Interviewer: The target is a HigA family antidote protein from Alcaligenaceae, possibly one domain of it: MWVSHASRQLGVSRVQFSRFINGRAGVTPDLAIRLSKWIPAPTAIMWLQMQADYDLWQAERSGRELQVEPAHGVPA

The starting binder is a nanobody, numbered sequentially along its chain: QVQLVESGGGLVQAGGSLRLSCAASGITSNIFEMGWYRQAPGKERELVAGILVINDAPYYADSVKGRFTISRDNAKNTVYLQMNSLKPEDTAVYYCAALRLGDGPTYYWGQGTQVTVSS

Modelled complex:
């Protein structure tokens, strides 16, 4: 019941909201804005920052070997 | 209902550290996030830091980023705020808050704990 109520308030499908609340879907800019209007914190930018931190953490744990030549002439 | 009990406040010199704790009890199902807010005399209550229950993702007000760290103990429904490099402007009553989702979002508040930072 409350999942249906919350998804209606946010203007998203039950499936989309359920995936978000269970950690199965990330936060898009559209969802971040909706969440920030629904509850006073986090703000939209905070939502996106949390998502970016998670995505980076996950990419770093992937174990992929990235070959990158550092740019020449840049400070440190 | 959710009951929140804060502890760890006190008097500390500028540059010092304090650690606040907040334990949640009662009906703790569907708590979506927990966090800390503060209120100085004559000012509005403002966000300090919060943490999402589903993944422990933290978020911070700009004024405390890099100095404060929020964390949570899943087993105890307890949230912590480690406050380092304290400044006199951090002086306030610090309130624990929990947002519970149900038939709409509901905020629960603790009674507050005083933090005083002397120069």

Where do they meet?

Designer: On a largely hydrophobic patch of target helices and loops. The binder's CDR1 reaches target Phe20, Ile21 and Trp47, CDR2 covers Met46 and Met50, and CDR3 lies along Trp2, Trp38, Ile39 and Pro40. Each mutation's effect is inferred from predictions, so structures and outcomes alike are computed, not measured.

Interviewer: With L99Y and Y107S in CDR3, is the binder predicted to hold on as well as before?

Designer: No, far less well. Leu99 originally packs against target Ile39 and Tyr107 against Pro40, but the variant has no reliable pose. Tyrosine may crowd the first spot, or serine leave the second bare. We keep the starting sequence as the working design.

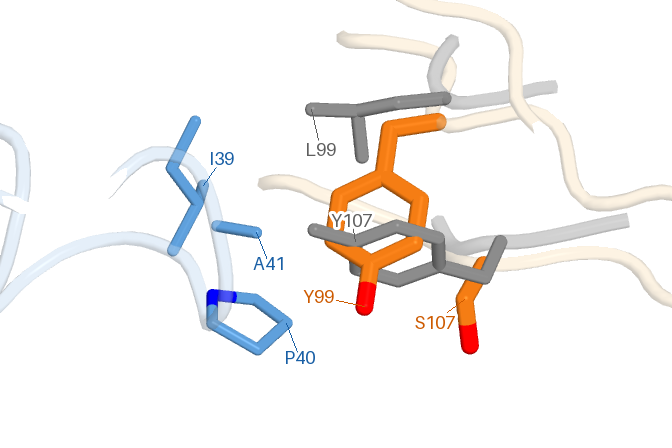
L99Y and Y107S near target Ile39, Pro40 and Ala41, with old side chains gray, new ones orange and target residues blue. These views use one predicted model apiece and draw its polar contacts as dashes; some don't hold up in repeat predictions, and the text doesn't count them.

Interviewer: Does Y59R in CDR2 make the modelled association less stable?

Designer: Yes, much less, with no convincing placement. Tyr59 spreads across target Ala41, Pro42, Met46 and Met50, a nonpolar surface that probably suits a ring better than a charge.

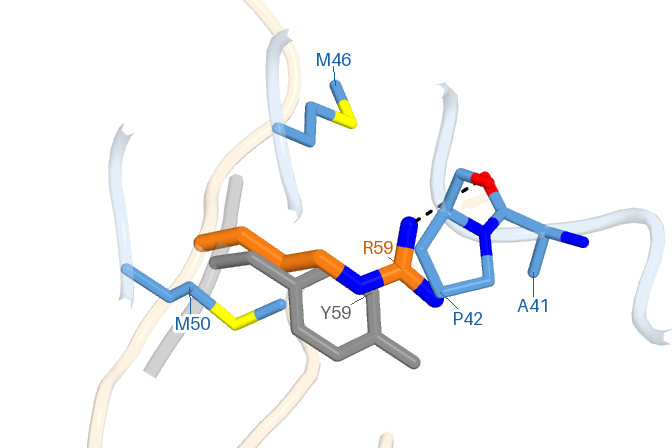
Y59R beside target Ala41, Pro42, Met46 and Met50.

Interviewer: Summarise the predicted binding consequence of D103Y in CDR3.

Designer: Enhanced binding. Asp103 only grazes target Trp2 and His5, whereas tyrosine packs against both and Met1, with a backbone hydrogen bond to His5. The binder's Leu101 also gains contact with target Ile21. A broad ring seems to cover this edge better than a short acid. This becomes the working design.

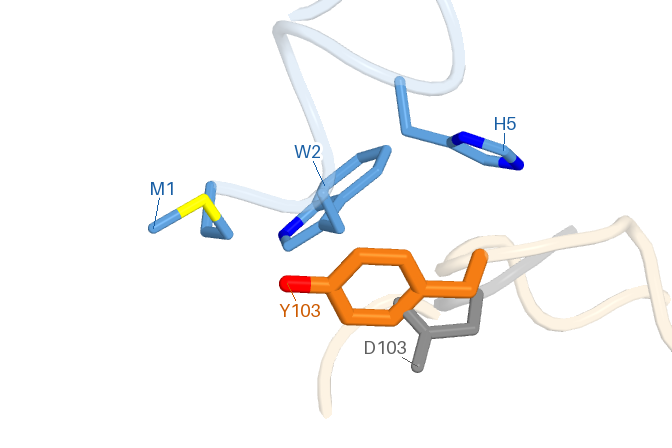
D103Y beside target Met1, Trp2 and His5.

Interviewer: Are F32W and E33M, in CDR1, expected to give the target a stronger partner?

Designer: No, a weaker one. Tryptophan keeps Phe32's contacts with target Phe20, Ile21, Ile39 and Trp47, and adds Trp38. Methionine settles against target Pro42 and Trp47, where Glu33 made only glancing contact nearby. Yet the hydrogen bond to target His5 goes. Added bulk may shift the binder, though I can't single out either mutation.

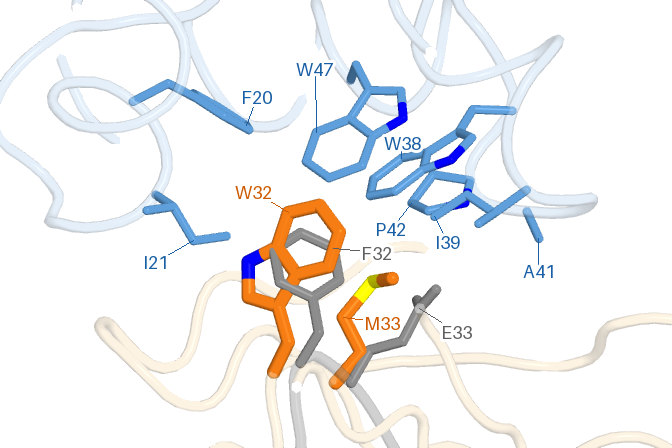
F32W and E33M among target Phe20, Ile21, Trp38, Ile39, Pro42 and Trp47.

Interviewer: Does the F32L variant still hold on as well in the prediction?

Designer: Yes, about as well. Leucine retains only target Phe20 from the ring's contacts, and the binder's Ile54 and Leu101 lose target Asn22 and Ile21 respectively. The contacts don't explain why that costs so little. Phe32 stays.

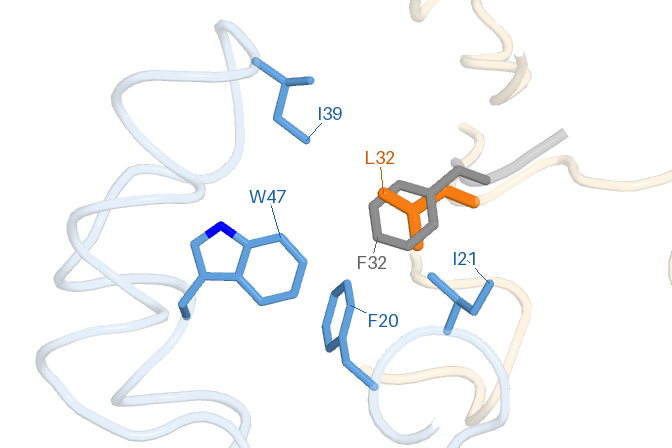
F32L beside target Phe20, Ile21, Ile39 and Trp47.

Interviewer: Does P58T in CDR2 destabilise the predicted association?

Designer: No, stability is about the same. Proline and threonine each just brush target Met50, so there is little direct contact to change. We keep proline.

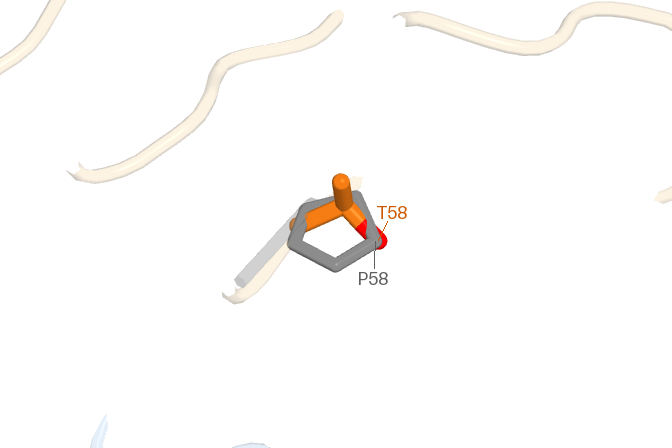
P58T, with no target residue close enough to draw.

Interviewer: What is the predicted consequence of P105Y with Y107G, both in CDR3?

Designer: Greatly reduced binding, with no dependable pose. Pro105 normally rests on target Trp38 and Ile39, and Tyr107 on Pro40. Swapping a rigid proline and removing a side chain could each reshape the loop.

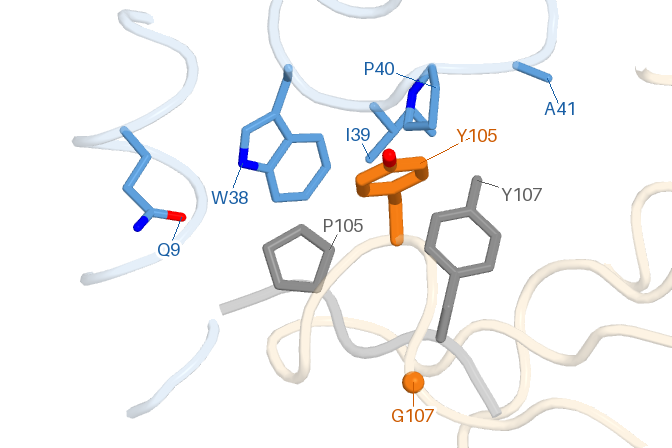
P105Y and Y107G overlaid on the earlier pose, near target Trp38, Ile39 and Pro40.

Interviewer: Does Y59S give the target a stronger partner in the model?

Designer: No, a far weaker one that finds no clear position. Serine is presumably too small and polar to replace the ring over target Pro42, Met46 and Met50.

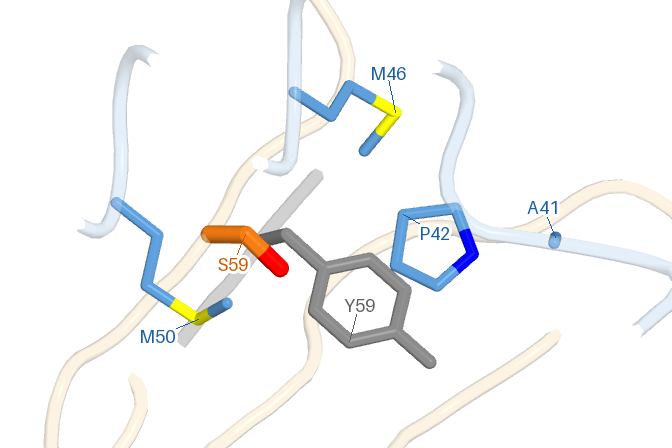
Y59S beside target Ala41, Pro42, Met46 and Met50.

Interviewer: And is Y59K predicted to hold on as well as the working design?

Designer: No, far less well, again without a trustworthy pose. Lysine has length, but no flat face for the target's proline and methionines. With arginine and serine, it suggests this patch needs broad hydrophobic cover.

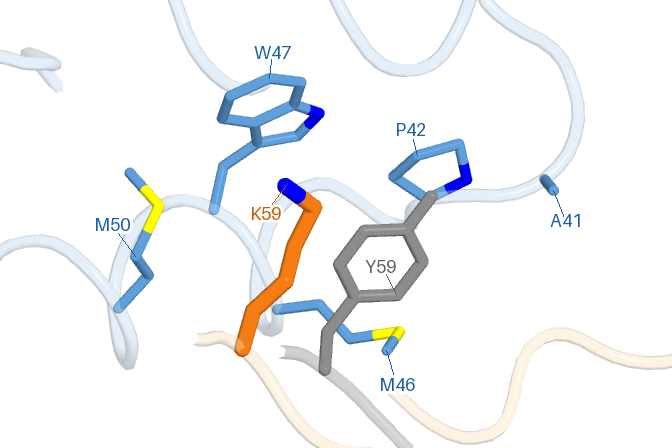
Y59K beside target Pro42, Met46, Trp47 and Met50.

Interviewer: Does P58I make the computed association less stable?

Designer: Yes, much less. Isoleucine only skims target Met50, like proline, but the binder's Ile54 loses target Asn22 and Tyr103 loses its hydrogen bond to His5. Local contacts don't explain this. Since threonine was tolerated, isoleucine's greater bulk may disturb the loop.

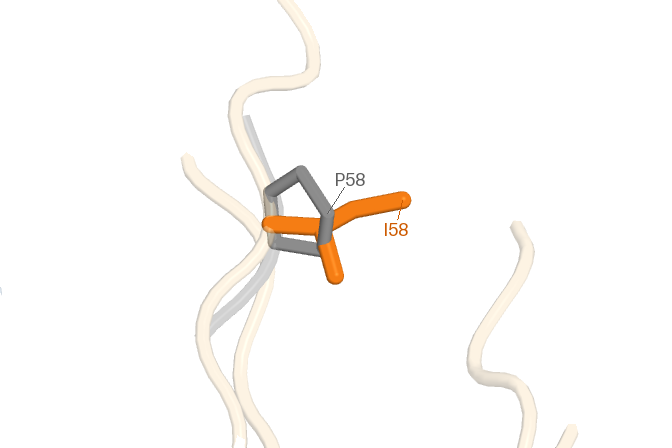
P58I, with no target residue within drawing range.

Interviewer: Summarise the predicted effect of L52W in CDR2 together with Y103L.

Designer: Sharply reduced binding, and the pose is uncertain. In the working design, Leu52 fits against target Trp47 and Met50, while Tyr103 covers Met1, Trp2 and His5. Tryptophan may be too large, but this pair alone can't show that.

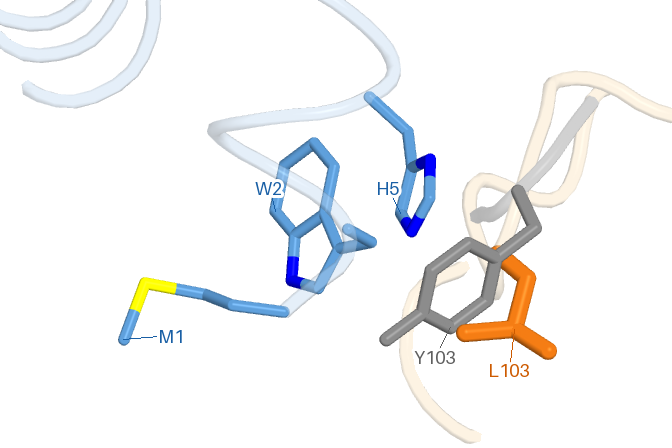
Y103L beside target Met1, Trp2 and His5.

Interviewer: Is Y103L with Y107I expected to make a stronger partner?

Designer: No, an equivalent one, so the working design stands. Leu103 gives up packing on target Met1 and His5 but keeps Trp2 and the backbone hydrogen bond. Ile107 takes over on target Pro40, and the binder's framework Leu47 gains Ala41. Nonpolar replacements seem adequate here, which makes L52W the likelier problem in the previous variant.

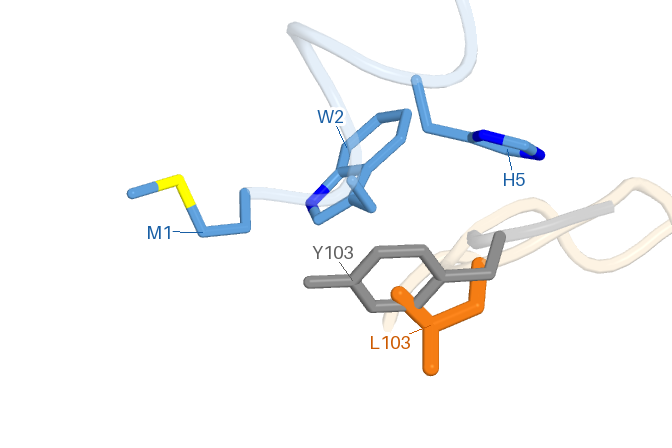
Y103L near target Met1, Trp2 and His5.

Interviewer: Does the Y103H variant hold on as well in the model?

Designer: No, less well. Histidine keeps the backbone hydrogen bond to target His5 but loses tyrosine's packing, and the binder's Leu101 leaves target Ile21. Set beside aspartate and leucine, it suggests hydrophobic contact with target Trp2 matters more than that bond.

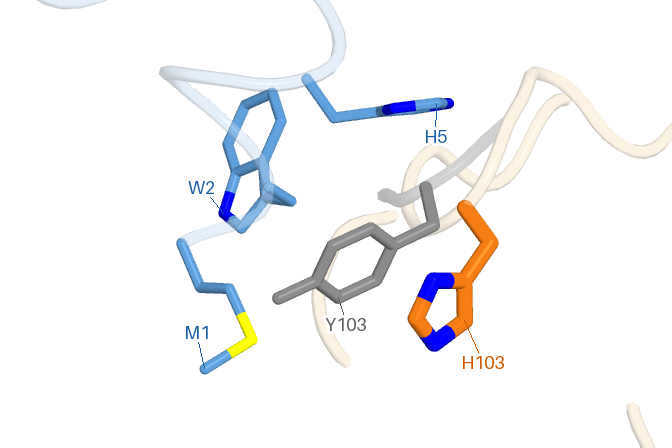
Y103H beside target Met1, Trp2 and His5.

Interviewer: Do L52R and Y107F make the predicted association less stable?

Designer: Yes, far less, with no credible placement. Phenylalanine preserves the ring that meets target Pro40, whereas arginine brings a charge to Leu52's spot against target Trp47 and Met50. I suspect the arginine, though neither is tried alone.

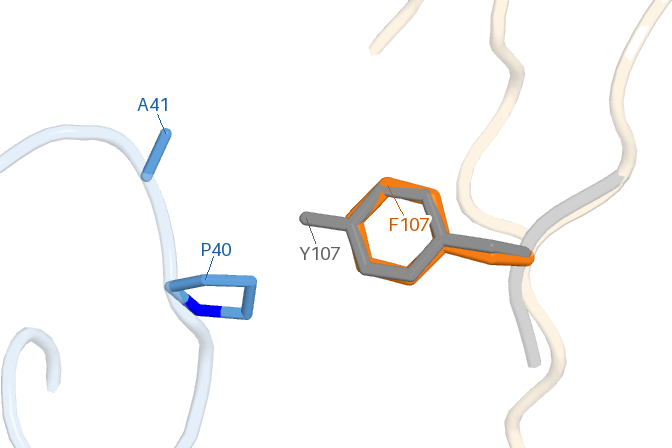
Y107F overlaid on the earlier pose, near target Pro40 and Ala41.

Interviewer: What does L99R do to predicted binding?

Designer: It reduces it greatly, and no firm pose emerges. Leu99 against target Ile39 is a simple hydrophobic pairing, and a long, charged side chain is probably hard to bury there.

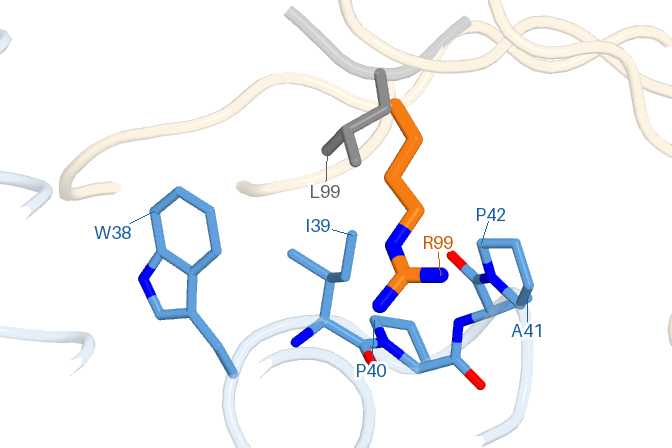
L99R overlaid on the earlier pose, near target Trp38, Ile39 and Pro40.

Interviewer: Do P58G and the CDR3 mutation G104T give the target a stronger partner in the prediction?

Designer: Yes, a stronger one, and both enter the working design. Position 58 still only brushes target Met50, position 104 has no lasting contact before or after, and the hydrogen bond to target His5 disappears. Contacts don't account for the gain. Glycine frees a backbone and threonine restricts one, so loop shape may be involved.

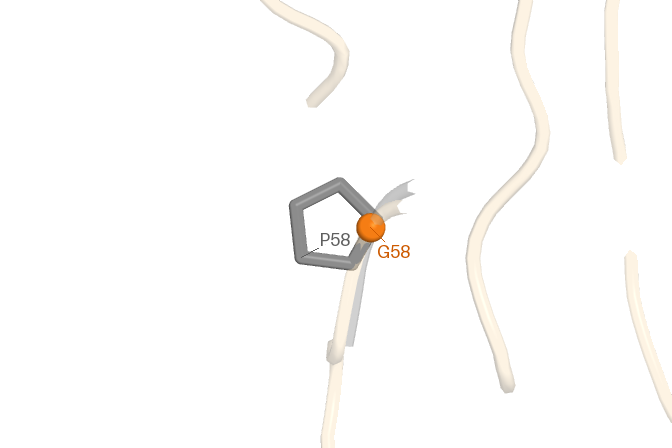
P58G, with no target residue near enough to show.

Interviewer: With G58T, is that design predicted to hold on as well?

Designer: No, less well. The faint touch on target Met50 remains, but the binder's Phe32 loses target Ile21 and Ile39. Glycine therefore seems to help, at least alongside Thr104, perhaps by letting the neighbouring loops settle. Gly58 stays.

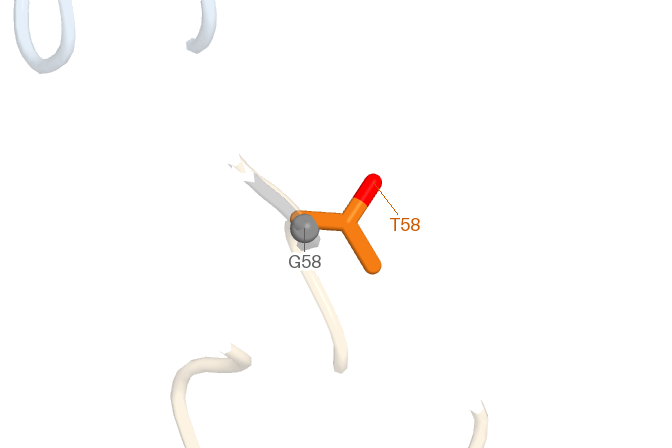
G58T, with no target residue close enough to draw.

Interviewer: Do F32L and G58T together make the modelled association less stable?

Designer: Yes, much less. Leu32 again retains only target Phe20, and Thr58 grazes Met50. The binder's Tyr59 loses target Met46 and its Ile54 loses Asn22. New contacts, from binder Asn30 to target Trp2 and from binder Asn55 and Ala57 to target Tyr54, don't compensate. The drop exceeds that of G58T alone, so the Phe32 ring appears to matter in this background.

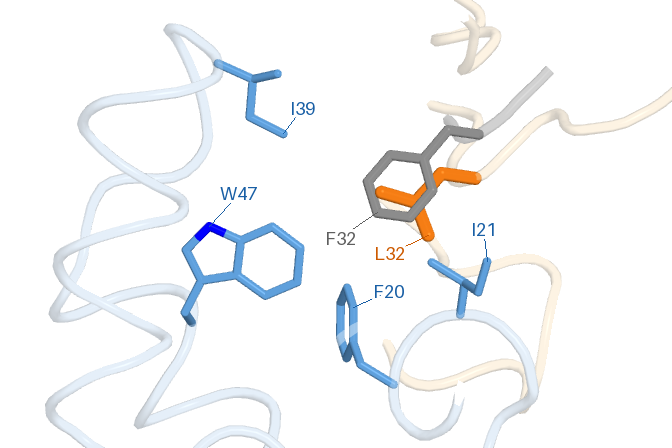
F32L near target Phe20, Ile21, Ile39 and Trp47.

Interviewer: Which design comes out best overall?

Designer: The one carrying P58G, D103Y and G104T: QVQLVESGGGLVQAGGSLRLSCAASGITSNIFEMGWYRQAPGKERELVAGILVINDAGYYADSVKGRFTISRDNAKNTVYLQMNSLKPEDTAVYYCAALRLGYTPTYYWGQGTQVTVSS

It is predicted to bind far better than the start, with moderate confidence in the modelled interface.

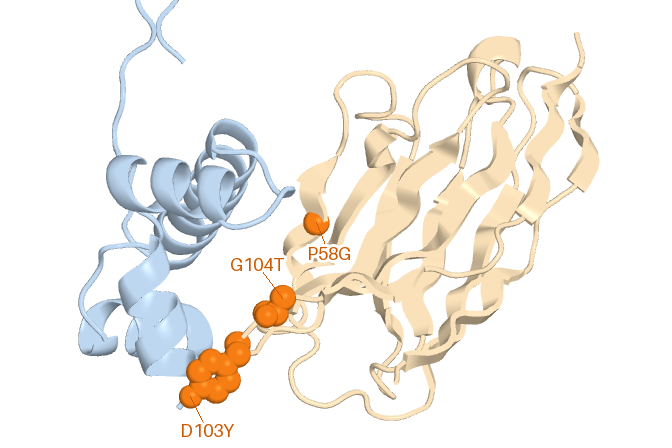
The final complex, target pale blue and binder pale orange, with side chains that differ from the start as orange spheres.

Interviewer: What does this target want from a binder?

Designer: The predictions favor broad hydrophobic coverage. On the binder, that means Tyr59 over target Pro42, Met46 and Met50, Leu52 against Trp47 and Met50, and Leu99 against Ile39. Phe32 spans target Phe20, Ile21, Ile39 and Trp47, and leucine substitutes for it only in some backgrounds. In CDR3, Leu101 and Pro105 cover target Trp38. Position 103 needs a hydrophobic side chain on target Trp2, and 107 appears to need one on Pro40. Tyrosine serves at both, as does the leucine and isoleucine pair. Gly58 with Thr104 is favored despite hardly meeting the target.

The predictions argue against charged or small polar residues at 59, arginine at 99, aspartate or histidine at 103, and isoleucine at 58. Paired mutations also cast doubt on bulk or charge at 52, extra bulk at 32 and 33, and very small residues at 107.